# Fitting a minibinder to a DUF559 domain-containing protein

How do you grip a surface made of small hydrophobic side chains, exposed backbone and scattered charges? That was the problem posed by this site on a DUF559 domain-containing protein from Pseudomonadota, where an alanine-rich helix end lies beside a proline-containing tail. Covering nonpolar surface is generally favorable, but polar groups stripped of water need new partners.

The target sequence: MGEVIVCELAMFSMGPKMDRQHFIRHLRSEMTEAERRLWYHLRDRRLHGFKFRRQEPIQRFVVDFLCVERRVIVELDGGQHNQAVDAERTAILEAAGYFVLRFWNDEVLHQTDIVLMRILSTLRAQPDFPL

The starting minibinder, 66 residues long: QLTEEEKKKRKRLKKLEKRFNEVAPKSLAVALKVAKRGGATKKEANELRSYKKEFAQLMEEMLQLQ

All structures and binding outcomes here were computed predictions, not measurements.

In the starting model, the binder's first helix ran along the target helix from Glu88 to Ala96, while its second helix and C-terminus reached target residues Ala125 to Phe129. Each variant was compared with the parent sequence, meaning the best design up to that point.

## 1. L28A

Leu28, in the binder's first helix, lay against target Gln59 and Ala96. Shortening it to alanine gave a large predicted gain.

Ala28 kept only the Ala96 contact. Elsewhere, binder Ala31 reached target Ile92, and binder Glu17 met target Phe129 and hydrogen-bonded to the Leu131 backbone. The smaller side chain probably let the helix settle more closely. L28A was carried forward.

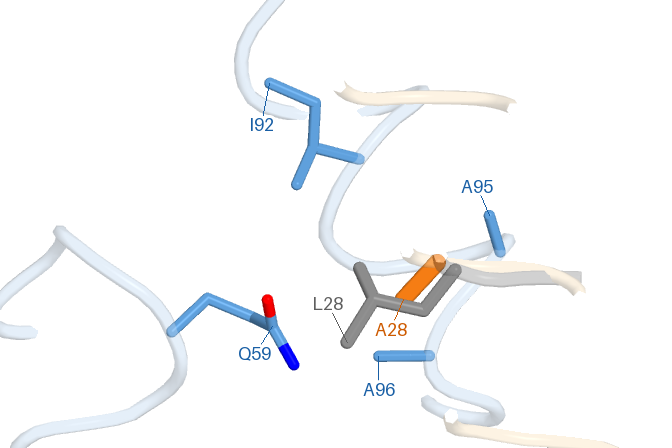
L28A near target Gln59, Ile92, Ala95 and Ala96, with the old side chain gray, the new one orange and target residues blue. The close-ups each come from a single predicted structure, whose polar contacts are dashed; the text follows the consensus of the predictions, so the two can differ.

## 2. K33E

Binder Lys33, also in the first helix, had no consistent contact with the target. Reversing its charge left predicted binding essentially unchanged.

Glu33 found no partner either, which likely explains the indifference. A contact between binder Glu17 and target Leu131 disappeared without evident cost. The parent sequence kept lysine.

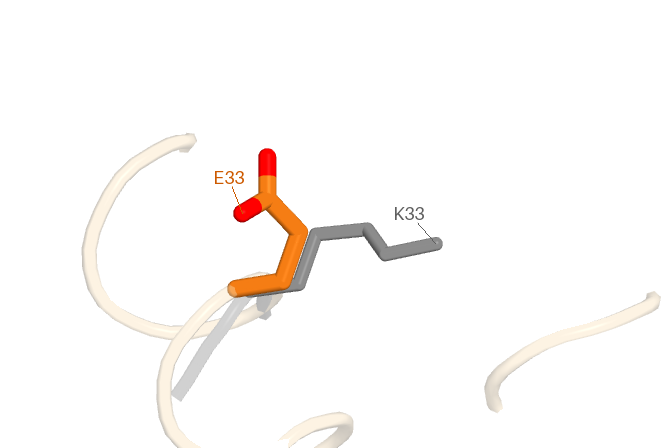
K33E, with no target residue near enough to be drawn.

## 3. F20D

Aspartate replaced Phe20, a first-helix residue whose ring rested against target Arg71, Gly97 and Phe129. This variant was expected to be a much weaker binder.

It could not be placed reliably on the target. A carboxylate might look like a partner for Arg71, but presumably it could not replace the ring's broad nonpolar surface. Phe20 stayed.

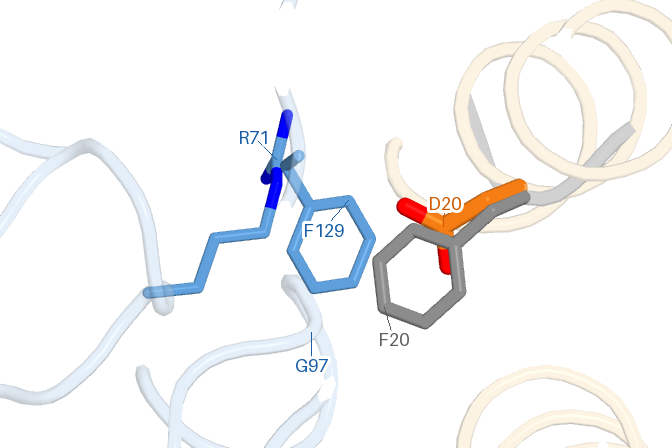
F20D laid onto the parent's pose, beside target Arg71, Gly97 and Phe129.

## 4. A24W

Binder Ala24, one helical turn from Phe20, touched target Ala96. Mutation to tryptophan produced a large predicted loss.

The binder adopted a different pose, in which Trp24 had no persistent target contact. The indole was probably too big for the space available in the original arrangement, and the mutation was dropped.

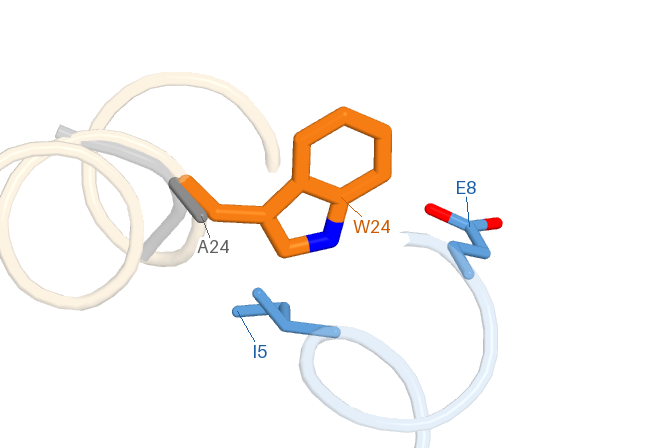
A24W with the parent binder laid onto the variant's pose, near target Ile5 and Glu8.

## 5. A24L

The same alanine, facing target Ala96, was next changed to leucine, a medium-sized hydrophobe that suits helices. The predicted loss was again large.

No dependable binding pose emerged. Since leucine is comfortable in a helix, crowding at the interface seems a likelier cause than damage to the helix itself. Ala24 was retained.

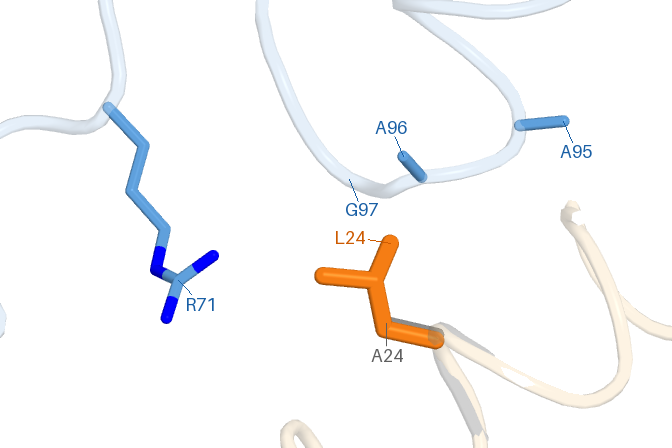
A24L superimposed on the parent's pose, with target Arg71, Ala95, Ala96 and Gly97.

## 6. Q66N

The binder's last residue, Gln66, sat against target Pro127 and Asp128 and hydrogen-bonded to the Asp128 backbone. With asparagine there, the design was expected to be a far weaker binder.

Its placement on the target became uncertain. Asparagine keeps the amide but is one methylene shorter, so it may have lacked the necessary reach. Glutamine remained.

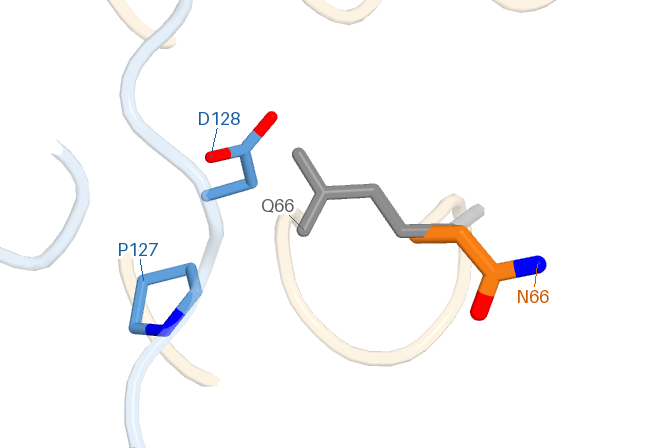
Q66N beside target Pro127 and Asp128.

## 7. A28E

Binder Ala28, in contact with target Ala96, was mutated to glutamate. The result was a predicted loss.

Glu28 still touched Ala96 and added both packing and a hydrogen bond with target Gln59, while binder Asn21 lost its hydrogen bond to target Arg71. Leucine and glutamate both reached Gln59 and both trailed alanine, suggesting that compactness mattered more than that contact. The parent sequence kept Ala28.

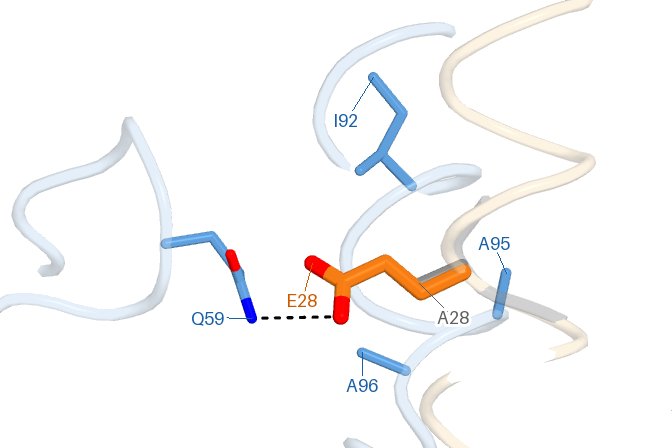
A28E with target Gln59, Ile92, Ala95 and Ala96.

## 8. M62I

In the binder's second helix, Met62 spanned target Pro127 and Phe129. The isoleucine variant was expected to be a weaker binder and was set aside.

Ile62 reached only Pro127. The hydrogen bonds from binder Glu17 and Asn21 to the target also disappeared, as did the contact between binder Phe55 and target Ala95. A shorter, branched side chain probably could not stretch across the tail as methionine did.

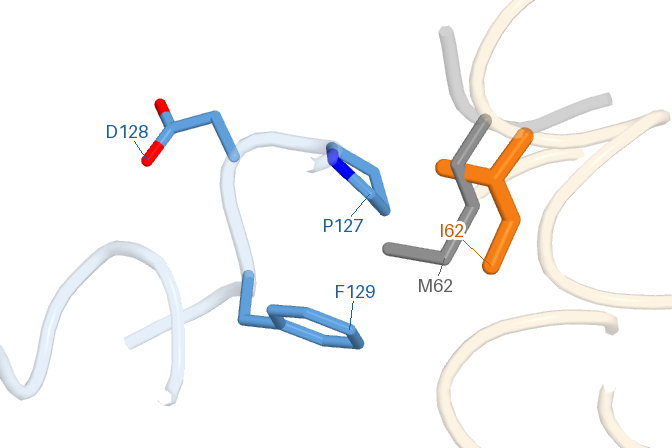
M62I next to target Pro127, Asp128 and Phe129.

## 9. A24K

Lysine, long and flexible, replaced binder Ala24 opposite target Ala96. A large predicted loss followed, so alanine stayed.

The model offered no trustworthy pose. Burying a charge may have contributed, but aromatic, aliphatic and charged replacements had all fared badly here, making size the simplest shared explanation.

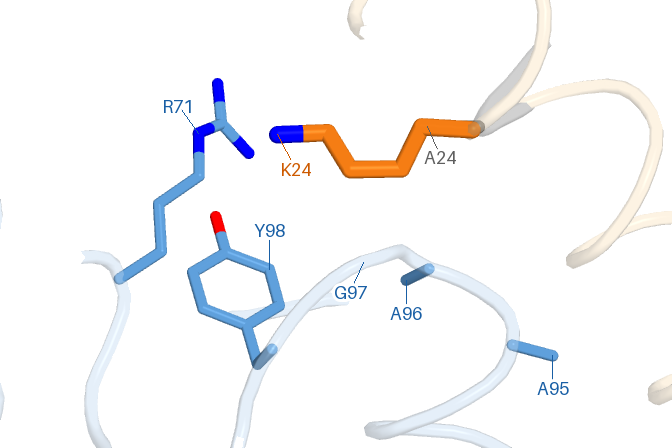
A24K laid onto the parent's pose, near target Arg71, Ala95, Ala96, Gly97 and Tyr98.

## 10. S27A

Ser27, in the binder's first helix, touched target Ala95 and hydrogen-bonded to its backbone. Removing the hydroxyl by mutation to alanine brought a predicted loss.

The binder shifted to another pose, leaving Ala27 without a regular partner. The serine's hydrogen bond had probably helped fix the binder's position at the end of the target helix, where backbone carbonyls are often available. Ser27 was kept.

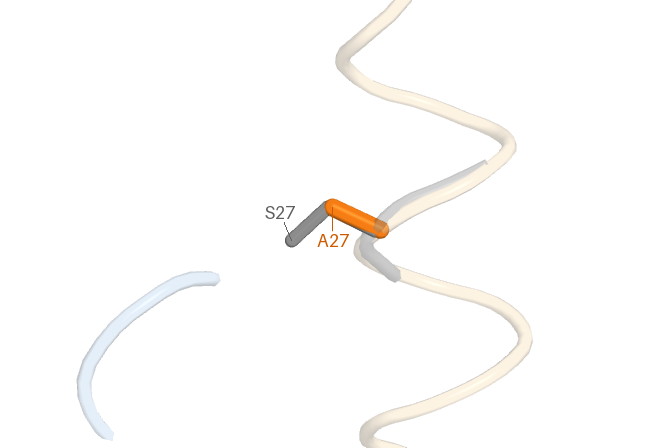
S27A with the parent binder laid onto the variant's pose and no target residue close enough to show.

## 11. L63D

Near the end of the second helix, binder Leu63 lay along target Ala125, Gln126 and Pro127. With aspartate in its place, the variant was expected to be a much weaker binder.

No convincing complex was obtained. The likely problem was a short, charged group that is costly to remove from water and covers little nonpolar surface. The mutation was discarded.

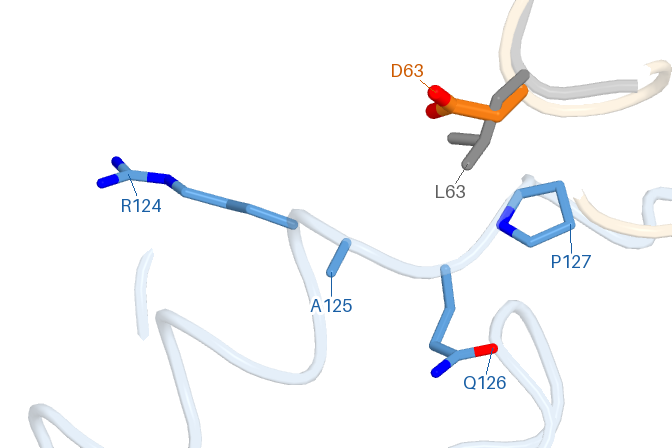
L63D superimposed on the parent's pose, with target Arg124, Ala125, Gln126 and Pro127.

## 12. L63W

The same leucine, against target Ala125 through Pro127, was enlarged to tryptophan. This also gave a large predicted loss.

Trp63 touched Gln126 and Pro127 and hydrogen-bonded to the backbone of target Arg124. However, binder Glu17 lost its hold on target Phe129 and Leu131. The bulky ring may have gained a local interaction while disturbing the fit along the tail. Leu63 remained.

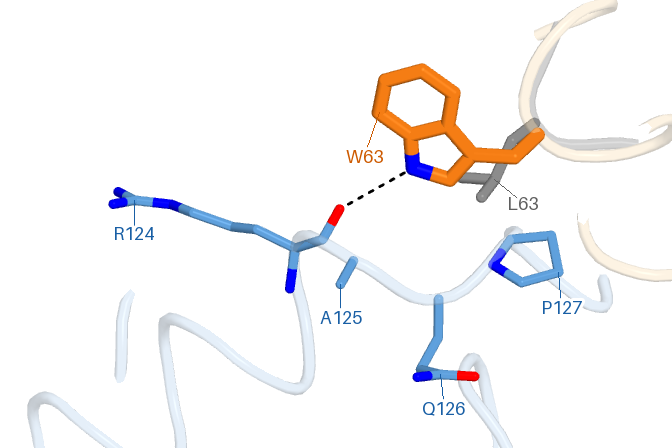
L63W alongside target Arg124, Ala125, Gln126 and Pro127.

## 13. M59Y

Binder Met59, in the second helix, rested on target Pro127. Substituting tyrosine led to a predicted loss.

Tyr59 kept that contact, reached target Phe129 and hydrogen-bonded to the Gly97 backbone. Meanwhile, binder Glu17 parted from target Leu131, and binder Asn21 lost its bond to target Arg71. Accommodating the rigid ring possibly cost more than its new contacts returned. The parent sequence was unchanged.

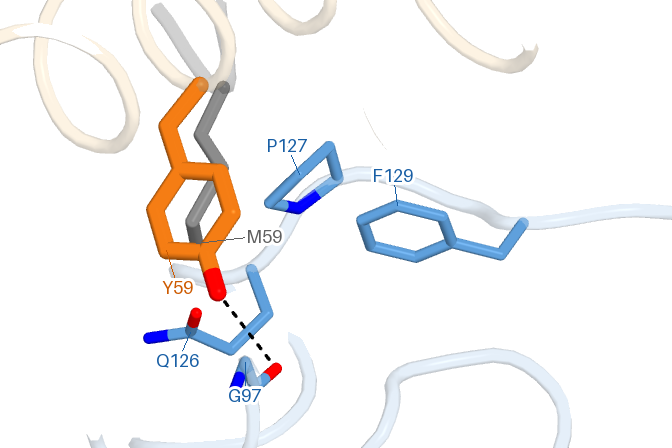
M59Y among target Gly97, Gln126, Pro127 and Phe129.

## 14. F20Y

This mutation added a hydroxyl to binder Phe20, the ring lying against target Arg71, Gly97 and Phe129. The variant was expected to be a far weaker binder.

With no reliable pose, contacts could not establish why. The hydroxyl may have lacked room or a hydrogen-bond partner. Together with F20D, this suggested a preference for a fully nonpolar side chain, and phenylalanine stayed.

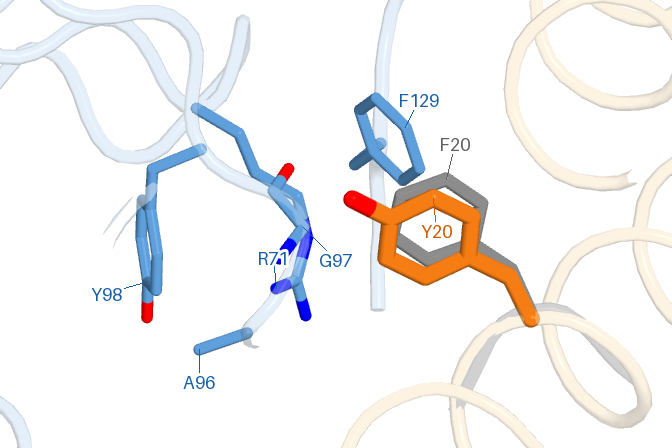
F20Y laid onto the parent's pose, beside target Arg71, Ala96, Gly97, Tyr98 and Phe129.

## 15. E17M

Glu17, in the binder's first helix, contacted target Phe129 and Leu131 and hydrogen-bonded to the Leu131 backbone. Exchanging it for methionine yielded a predicted gain.

Met17 lay against target Phe129 and Pro130. The Leu131 interactions were gone, as was the bond from binder Asn21 to target Arg71. A flexible nonpolar chain probably suited this hydrophobic stretch better than a carboxylate did. E17M joined L28A in the parent sequence.

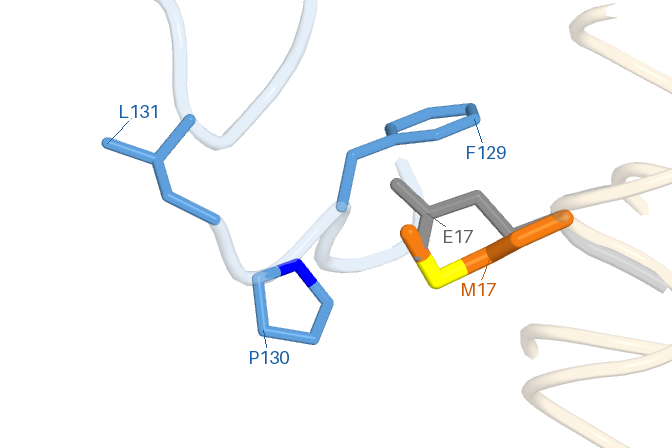
E17M near target Phe129, Pro130 and Leu131.

## 16. Q66S

In the updated parent sequence, terminal Gln66 touched target Asp128 and bonded to its backbone. Changing it to serine caused a large predicted loss.

Ser66 only grazed Asp128, and the return of the bond between binder Asn21 and target Arg71 did not compensate. As with asparagine, a shorter polar side chain apparently could not span the gap. Gln66 was retained.

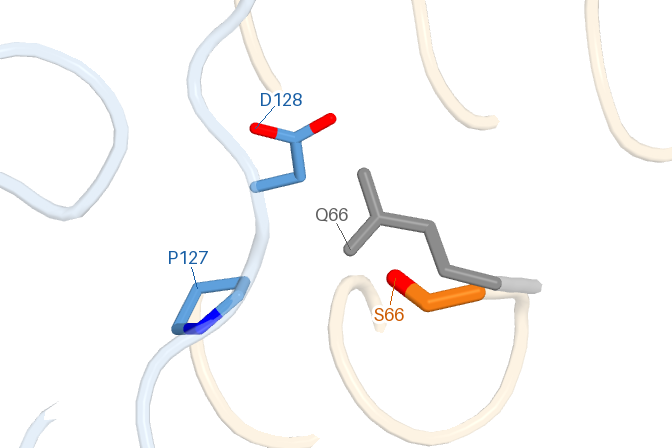
Q66S with target Pro127 and Asp128.

## 17. M59R

Binder Met59, still resting on target Pro127, was mutated to arginine. This variant was expected to be a stronger binder.

Arg59 preserved the proline contact and hydrogen-bonded to target Gln126 and the Gly97 backbone. Elsewhere in the binder, Asn21 regained its bond to target Arg71, Ala28 formed a backbone-to-backbone hydrogen bond with target Ala95, and Gln66 reached Pro127, although Leu63 lost touch with Gln126.

Tyrosine had also bonded to Gly97, so that bond alone was an unlikely explanation. Arginine's flexibility and its additional bond to Gln126 plausibly made the difference. M59R was carried forward.

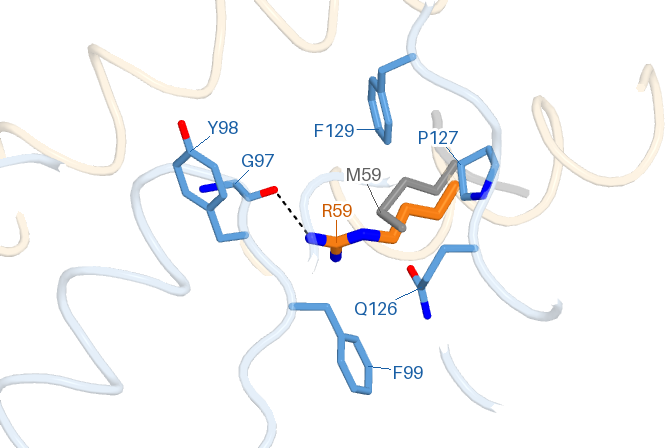
M59R amid target Gly97, Tyr98, Phe99, Gln126, Pro127 and Phe129.

## What this target wants from a binder

The best design combined L28A, E17M and M59R. It was expected to be a much stronger binder than the starting design, and its interface was modelled with confidence.

The final sequence: QLTEEEKKKRKRLKKLMKRFNEVAPKSAAVALKVAKRGGATKKEANELRSYKKEFAQLREEMLQLQ

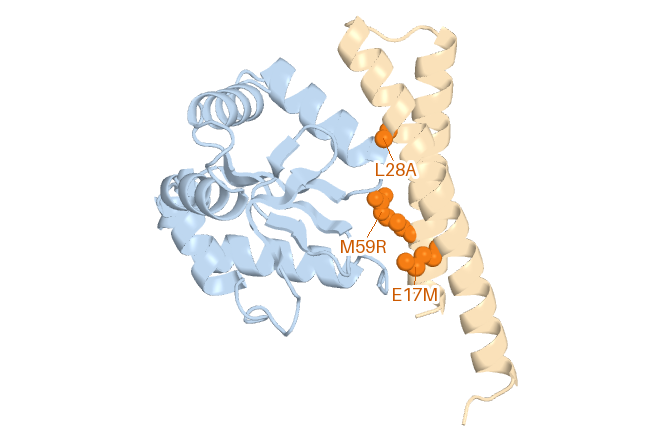
The final complex, with the target pale blue, the binder pale orange and the side chains changed by L28A, E17M and M59R as orange spheres.

Against target Ala95 and Ala96, the predictions favored small binder residues: alanine at 24 and 28, and serine at 27 to bond with the backbone. Binder Ala31, Leu32, Ala35 and Phe55 also lined the target helix, but their preferences were not tested.

Around target Gly97 and the tail, they favored nonpolar side chains of particular shapes on the binder: phenylalanine at 20, flexible methionine at 17 and 62, and leucine at 63. Long polar residues, arginine at 59 and glutamine at 66, combined packing with hydrogen bonds to the target backbone.

The predictions argued against bulk at 24 or 28, polarity at 20, tyrosine at 59, isoleucine at 62, aspartate or tryptophan at 63, and shortening at 66. A new hydrogen bond was a poor guide by itself: Glu28, Tyr59 and Trp63 each made one, yet each came with lost contacts elsewhere and weaker predicted binding.